Designing a minibinder against outer membrane lipoprotein Blc of Luteibacter yeojuensis

Target sequence: MLAPLRALGKPGTAGRRGPVPRVAGLDIDRYMGHWYVIALIPTRPERGASNAVECYAKAPDGTIETRFRYRPAQSAKVKIIKARGFVRPESGAAVWGMRFIWPFRAQYVIAWLDPDYQSVIVARDKRDHVWIMARTPTLAPQAFDLMASRVAGMGYELARLERVRQTWPEAPEATH

Starting binder: EDEEEEEKELFALFKRIIRKLAEKNGGNTVKLPNGVTLNPDDEDDDFLEYFYYFVDLFGDFEFFQ

Computed backbone of the complex, before any changes:
Amino acid sequence: MLAPLRALGKPGTAGRRGPVPRVAGLDIDRYMGHWYVIALIPTRPERGASNAVECYAKAPDGTIETRFRYRPAQSAKVKIIKARGFVRPESGAAVWGMRFIWPFRAQYVIAWLDPDYQSVIVARDKRDHVWIMARTPTLAPQAFDLMASRVAGMGYELARLERVRQTWPEAPEATH
Amino acid sequence: EDEEEEEKELFALFKRIIRKLAEKNGGNTVKLPNGVTLNPDDEDDDFLEYFYYFVDLFGDFEFFQ
Repeated sequence: MLAPLRALGKPGTAGRRGPVPRVAGLDIDRYMGHWYVIALIPTRPERGASNAVECYAKAPDGTIETRFRYRPAQSAKVKIIKARGFVRPESGAAVWGMRFIWPFRAQYVIAWLDPDYQSVIVARDKRDHVWIMARTPTLAPQAFDLMASRVAGMGYELARLERVRQTWPEAPEATH
Repeated sequence: EDEEEEEKELFALFKRIIRKLAEKNGGNTVKLPNGVTLNPDDEDDDFLEYFYYFVDLFGDFEFFQ
């Protein structure tokens, strides 16, 4: 029924590259909870977003309930995107299919994870988008530089990487 | 020009998918768990936002899994 569509990732990644790394030995229960987005190569809805936070929880059926909240560019309103993560068993939990709208699942790869589960790089084999996330709303400059270096080592163009402003506690939504 | 044609084809495909999903639920719209309603005949800002998620991430969809 559906013809395959060309990938719409940004140009600039030369040639075909192999898969991004997959962390080994992932403890999915420790991975759950809140992750602040520190920087990303954004999808169009994510451009200019602030206070972006992912929240993951295991559902009774073995999938991952995901909640992504952010303030869109130039907006005081909070948007919440809900999705369901389908963990690929053969990946040791490192690869998920993220479903925003049935029946589509977008690739989600846990490509690097701090041994203490304090920071993570979520990536995609196409190198079209990447998310640097942490349990805290900020990273020290040296920690961030190391994360950016890891992203570059995976084949991403760092010029496309955008910082996400994280300001907490969050100001109330603007009056109308 | 060729990119504009591809986006038009993707938009039409996305609308067709949303319309089919709405029909499965016995209606004309799809209500998402976050409270957003997608109406393929009223392409508001929410509809366009989800279209761009679809477009930007489509190449990695595992449609049959």

All structures and changes in binding described here were predicted by computation, and none was confirmed by measurement.

1. Carrying E to L at position 49, Y to L at position 53 and F to M at position 58, the binder was predicted to bind better than its parent, the best design so far. L49 traded a salt bridge to target K79 and a hydrogen bond to Y70 for packing against K79 and I81. L53 kept target P45 and I81, while M58 reached beyond F104 to R105 and A106. Broader nonpolar contact may have helped, and this mutant became the parent.

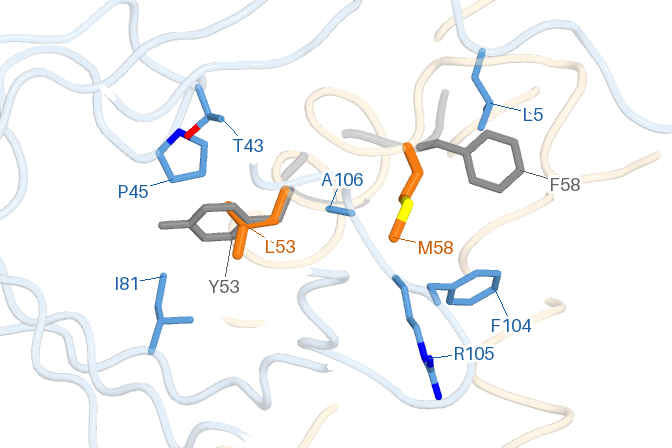
Binder edits Y to L at 53 and F to M at 58 near target P45, I81 and F104, with old side chains gray, new ones orange and target residues blue. Only one of the repeated predictions is pictured each time, with dashes for its possible hydrogen bonds; the description keeps to bonds found in a majority of the models.

2. Y to W at position 50, M to R at position 58 and F to W at position 64, placed in the parent, shifted predicted binding unfavorably. The pose moved, and W50 exchanged target I101 for I81 and F100. R58 made only a backbone hydrogen bond to target K126, and W64 lost F104. No single edit could be blamed.

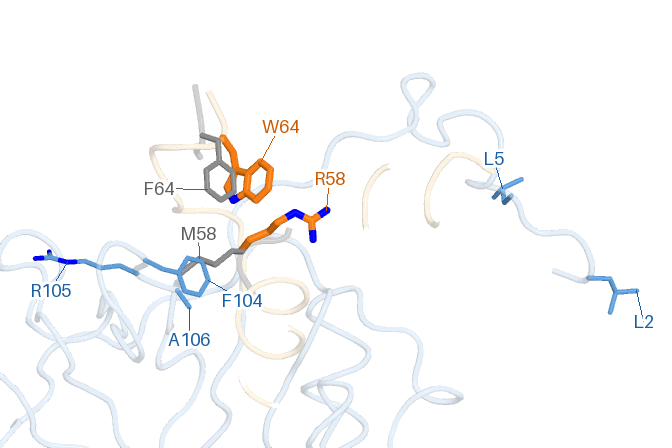
M to R at 58 and F to W at 64, near target F104, R105 and A106.

3. E to D at position 6 with D to N at position 46 left the modelled complex about as stable. Position 6 had scarcely met the target. N46 replaced the salt bridge to target K79 with a hydrogen bond, suggesting that a neutral polar partner sufficed.

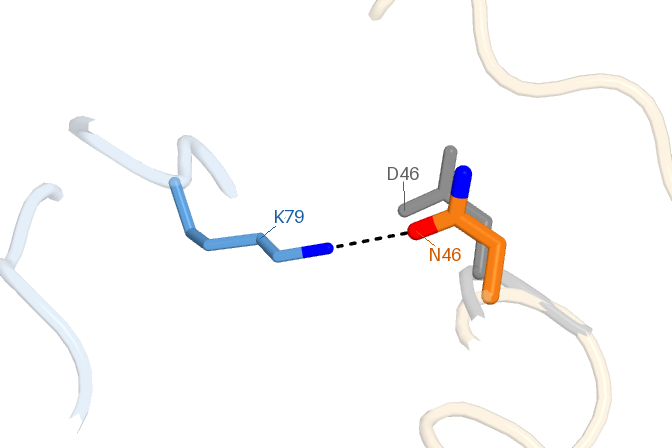
D to N at 46, beside target K79.

4. With Y to L at position 52, G to P at position 59 and F to W at position 64, predicted binding was essentially unchanged. L52 lay against target R44 and P45 as the tyrosine had, so the ring seemed dispensable. P59 and W64 only grazed the target, and binder M58 lost its packing.

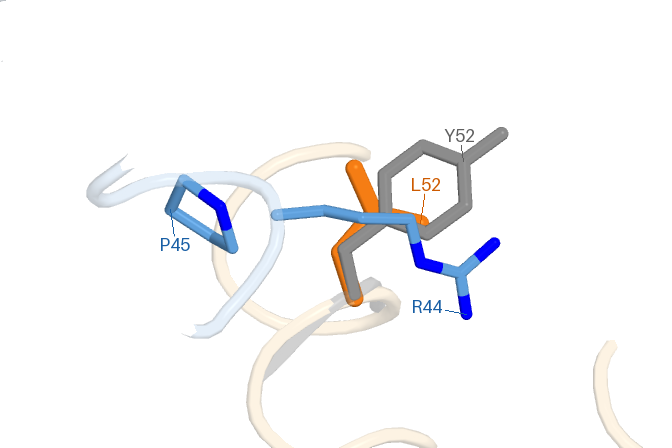
Y to L at 52, beside target R44 and P45.

5. N to K at position 25, P to L at position 33 and G to P at position 59 shifted predicted binding favorably. Where the proline had brushed target K82, L33 rested against K82 and A83. Neither K25 nor P59 made steady contact, so the leucine's longer reach was a plausible, though untested, explanation. This mutant became the parent.

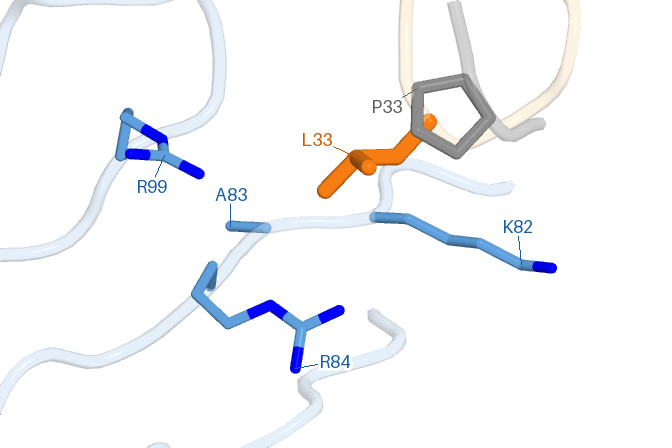
P to L at 33, near target K82, A83 and R84.

6. E to D at position 7, L to I at position 21 and Q to L at position 65 made no clear difference to the complex's predicted stability. I21 preserved the nonpolar contact with target W102. Position 7 remained marginal to target R44, and position 65 still had no steady partner.

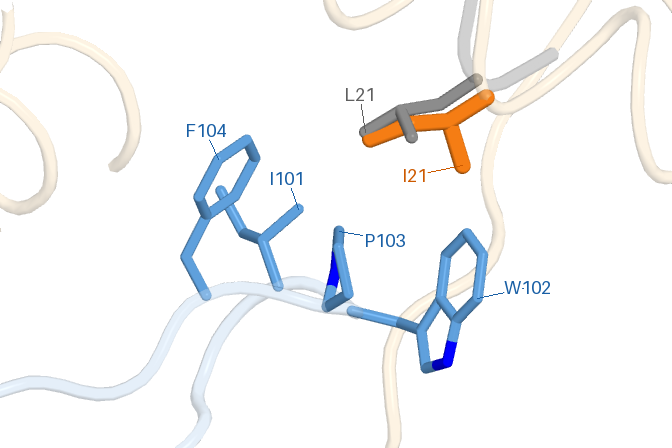
L to I at 21, near target W102.

7. Carrying I to L at position 17 and M to N at position 58, the binder improved in predicted binding. L17 kept target F104, while N58 largely withdrew from F100, F104, R105 and A106. Binder F54, L57 and P59 gained target I101, W131 and K126, respectively, although binder Y50 lost I101. The neighbors may have settled better, but the edited residues' own contacts did not explain the gain. This mutant became the parent.

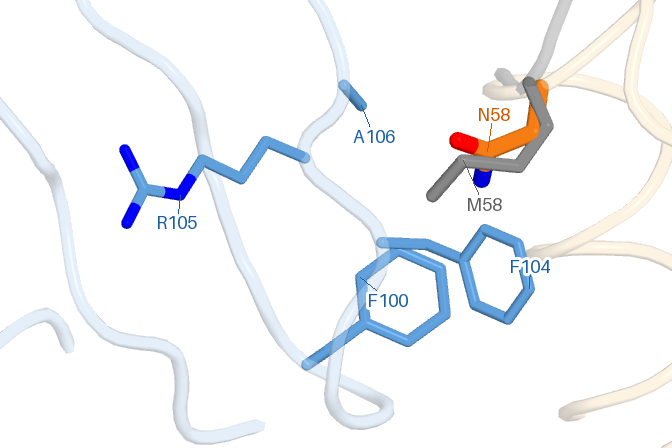
M to N at 58, near target F100, F104, R105 and A106.

8. L to I at position 21, N to G at position 34 and V to K at position 36 left predicted binding about where it was. I21 stayed on target W102. G34 lost the hydrogen bond to the backbone of target I80, but K36 supplied one, possibly compensating.

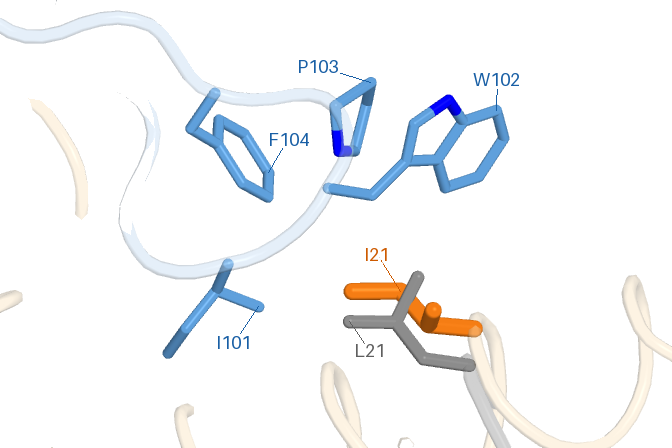
L to I at 21, with target I101 through F104.

9. L to I at position 21 with Y to L at position 52 left the modelled complex similarly stable. Both residues kept their target partners, W102 for I21 and R44 and P45 for L52. These sites appeared to accept more than one hydrophobic shape.

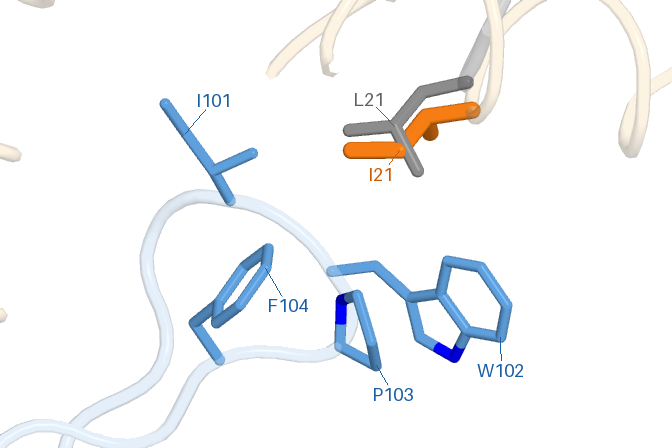
L to I at 21, beside target W102 and P103.

10. With L to F at both positions 33 and 53, the binder was impaired in predicted binding. F33 added target R84 to its contacts. F53 kept target I81 but left T43 and F100 for P45, E46 and Y70. A rigid ring may have fitted there less well than leucine, consistent with the first mutant, though neither edit was tested alone.

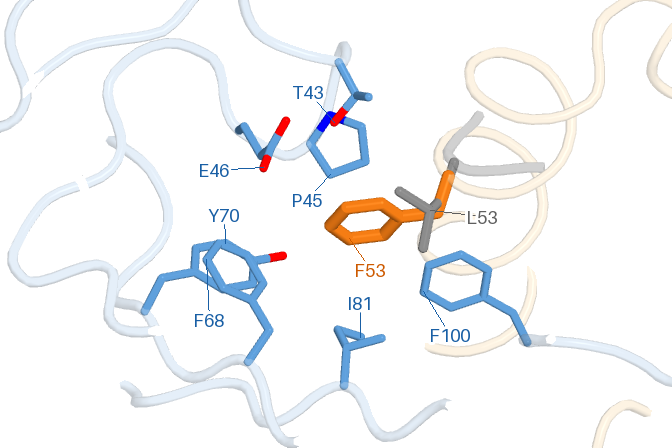
L to F at 53, among target T43, P45, Y70, I81 and F100.

11. N to E at position 34 and L to V at position 49 moved predicted binding unfavorably. E34 lost the hydrogen bond to target I80 and made one through its own backbone to K82. The shorter V49 touched target P45 and I81 but no longer K79. Valine, which also suits helices less than leucine does, may have contributed to the decline.

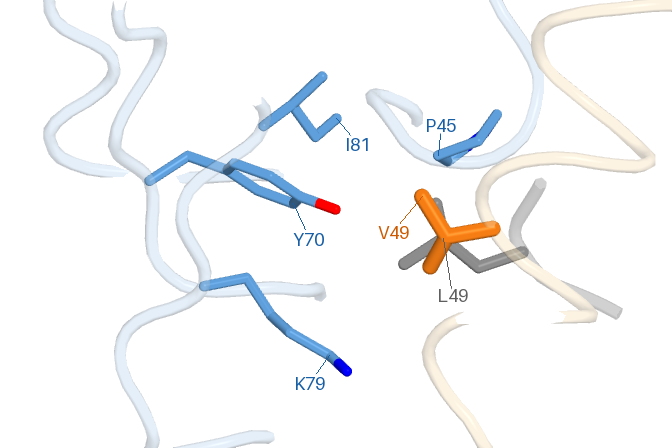
L to V at 49, near target P45, K79 and I81.

12. L to K at position 10 with N to G at position 34 left the complex's predicted stability about the same. Position 10 had no steady target contact either way. G34 again lost the hydrogen bond to target I80, this time without K36 to replace it, so that bond appeared dispensable.

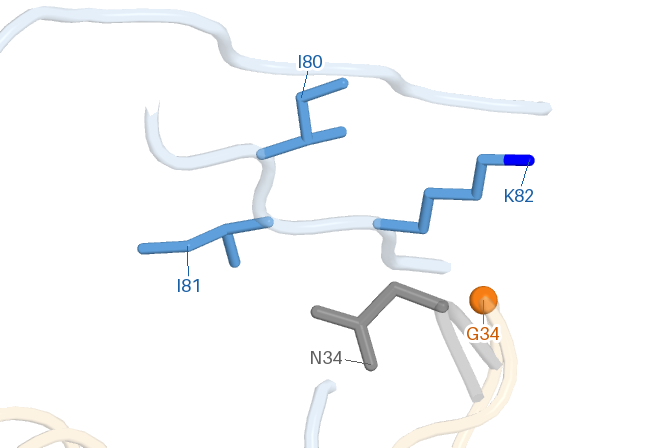
N to G at 34, beside target I80, I81 and K82.

13. Carrying L to I at position 21, Y to F at position 50 and E to P at position 62, the binder was expected to bind much like the parent. I21 kept target W102, and position 62 stayed clear of the interface. F50 retained target I81 but lost F100, suggesting that the tyrosine's hydroxyl mattered little.

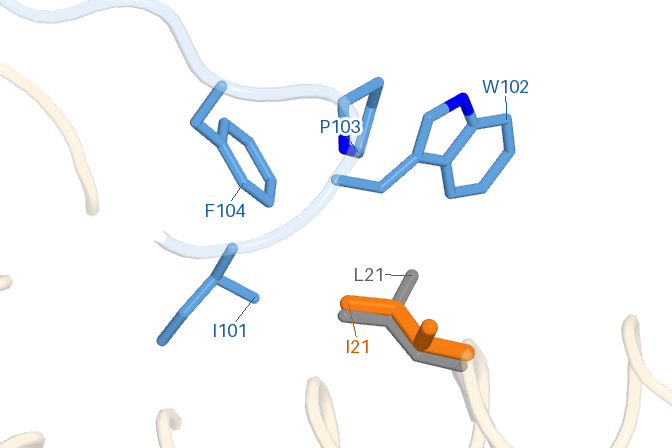
L to I at 21, near target I101 and W102.

14. E to R at position 6, L to I at position 21 and D to R at position 42 left predicted binding roughly unmoved. Both charge reversals fell at sites without steady target contact, which probably explained their tolerance. I21 once more lay against target W102.

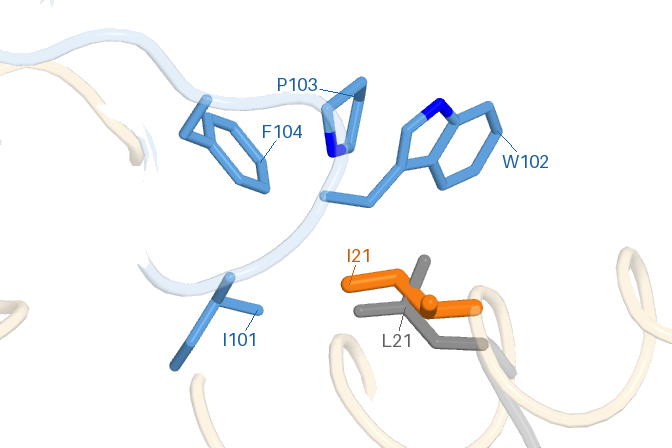
L to I at 21, near target W102 and F104.

15. D to G at position 46, L to V at position 53 and D to H at position 56 severely destabilized the modelled complex. No reliable pose emerged, so new contacts could not be read. In the parent, D46 had paired with target K79, L53 had covered T43, I81 and F100, and D56 had held R44 by a salt bridge and a hydrogen bond to its backbone. Removing both acids while shortening the leucine may have undone the second helix's grip.

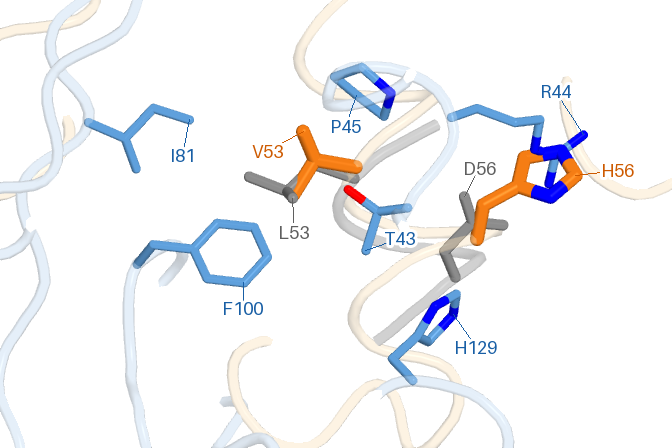
D to H at 56 and L to V at 53, laid onto the parent's pose near target T43, R44, I81 and F100.

16. With L to V at position 38, F to L at position 54 and F to D at position 64, the binder was greatly impaired in predicted binding. The pose shifted, V38 lost a faint contact with target I101, and L54 kept I101 and F104 but lost F100. D64 gained a salt bridge to target R99 and a hydrogen bond to W102, while binder F14 lost I101, and P59 and D60 lost K126. The new polar bonds apparently could not offset the disturbed packing.

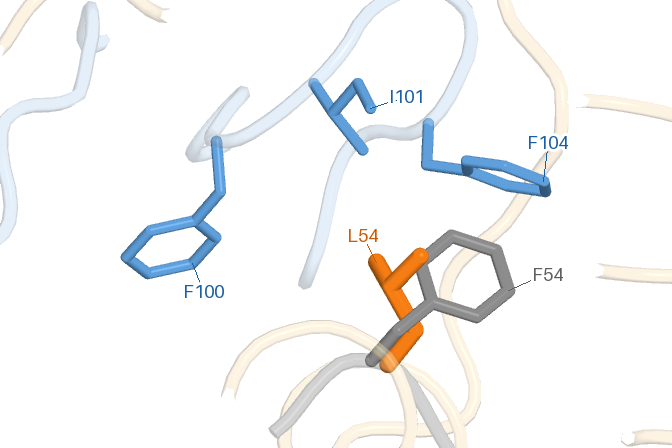
F to L at 54, among target F100, I101 and F104.

17. L to P at position 17, P to A at position 59 and D to E at position 60 shifted predicted binding unfavorably. In an altered pose, P17 touched target P103 and F104, and A59 moved from K126 to F100. E60 exchanged the salt bridge to target K126 for a backbone hydrogen bond with R105. Proline may have distorted the first helix, though the lost K126 contacts could also have mattered.

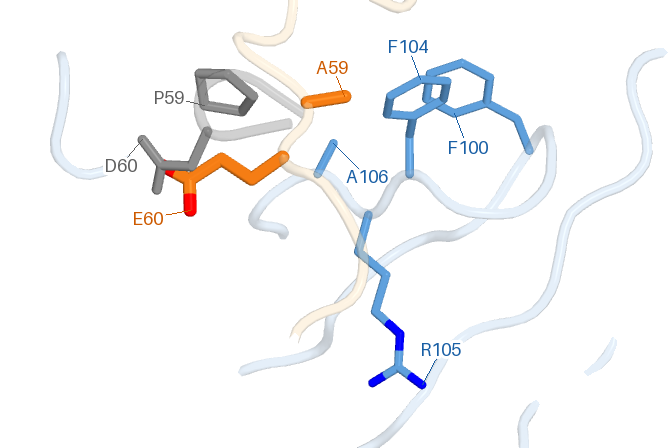
P to A at 59 and D to E at 60 near target F100, F104 and R105, with the parent laid onto the new pose.

The best design was the seventh mutant, which accumulated the edits of mutants 1, 5 and 7 and was predicted to bind far better than the start.

Final binder: EDEEEEEKELFALFKRLIRKLAEKKGGNTVKLLNGVTLNPDDEDDDFLLYFYLFVDLNPDFEFFQ

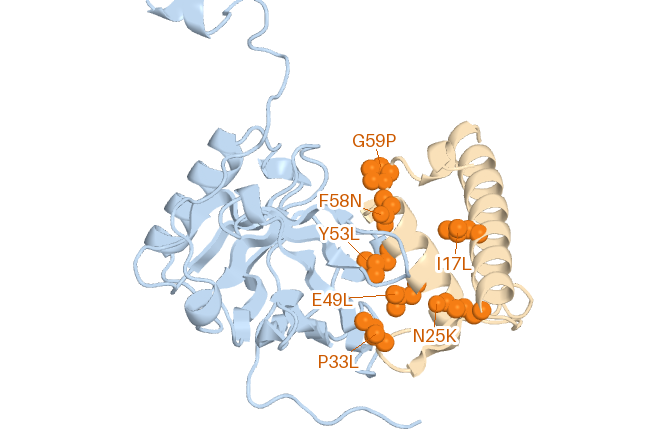
The final complex, with the target pale blue, the binder pale orange and side chains that differ from the start as orange spheres.

The predictions favored a largely hydrophobic second helix in the binder: leucines at 49 and 53 over target P45, I81 and F100, phenylalanine at 54 against F100, I101 and F104, and leucine at 57 reaching W131. Binder F14, L17 and L21 covered target I101, F104 and W102, and L33 met K82 and A83. Around this core, binder D46, D56 and D60 paired with target K79, R44 and K126. The models tolerated asparagine at 46, isoleucine at 21, glycine at 34, phenylalanine at 50 and leucine at 52, and position 58 did not need a large hydrophobic side chain.

The predictions disfavored mutants with valine at 49, phenylalanine or valine at 53, leucine at 54, histidine at 56 or proline at 17. Each came with other edits, so these were cautions about combinations, with no single cause established.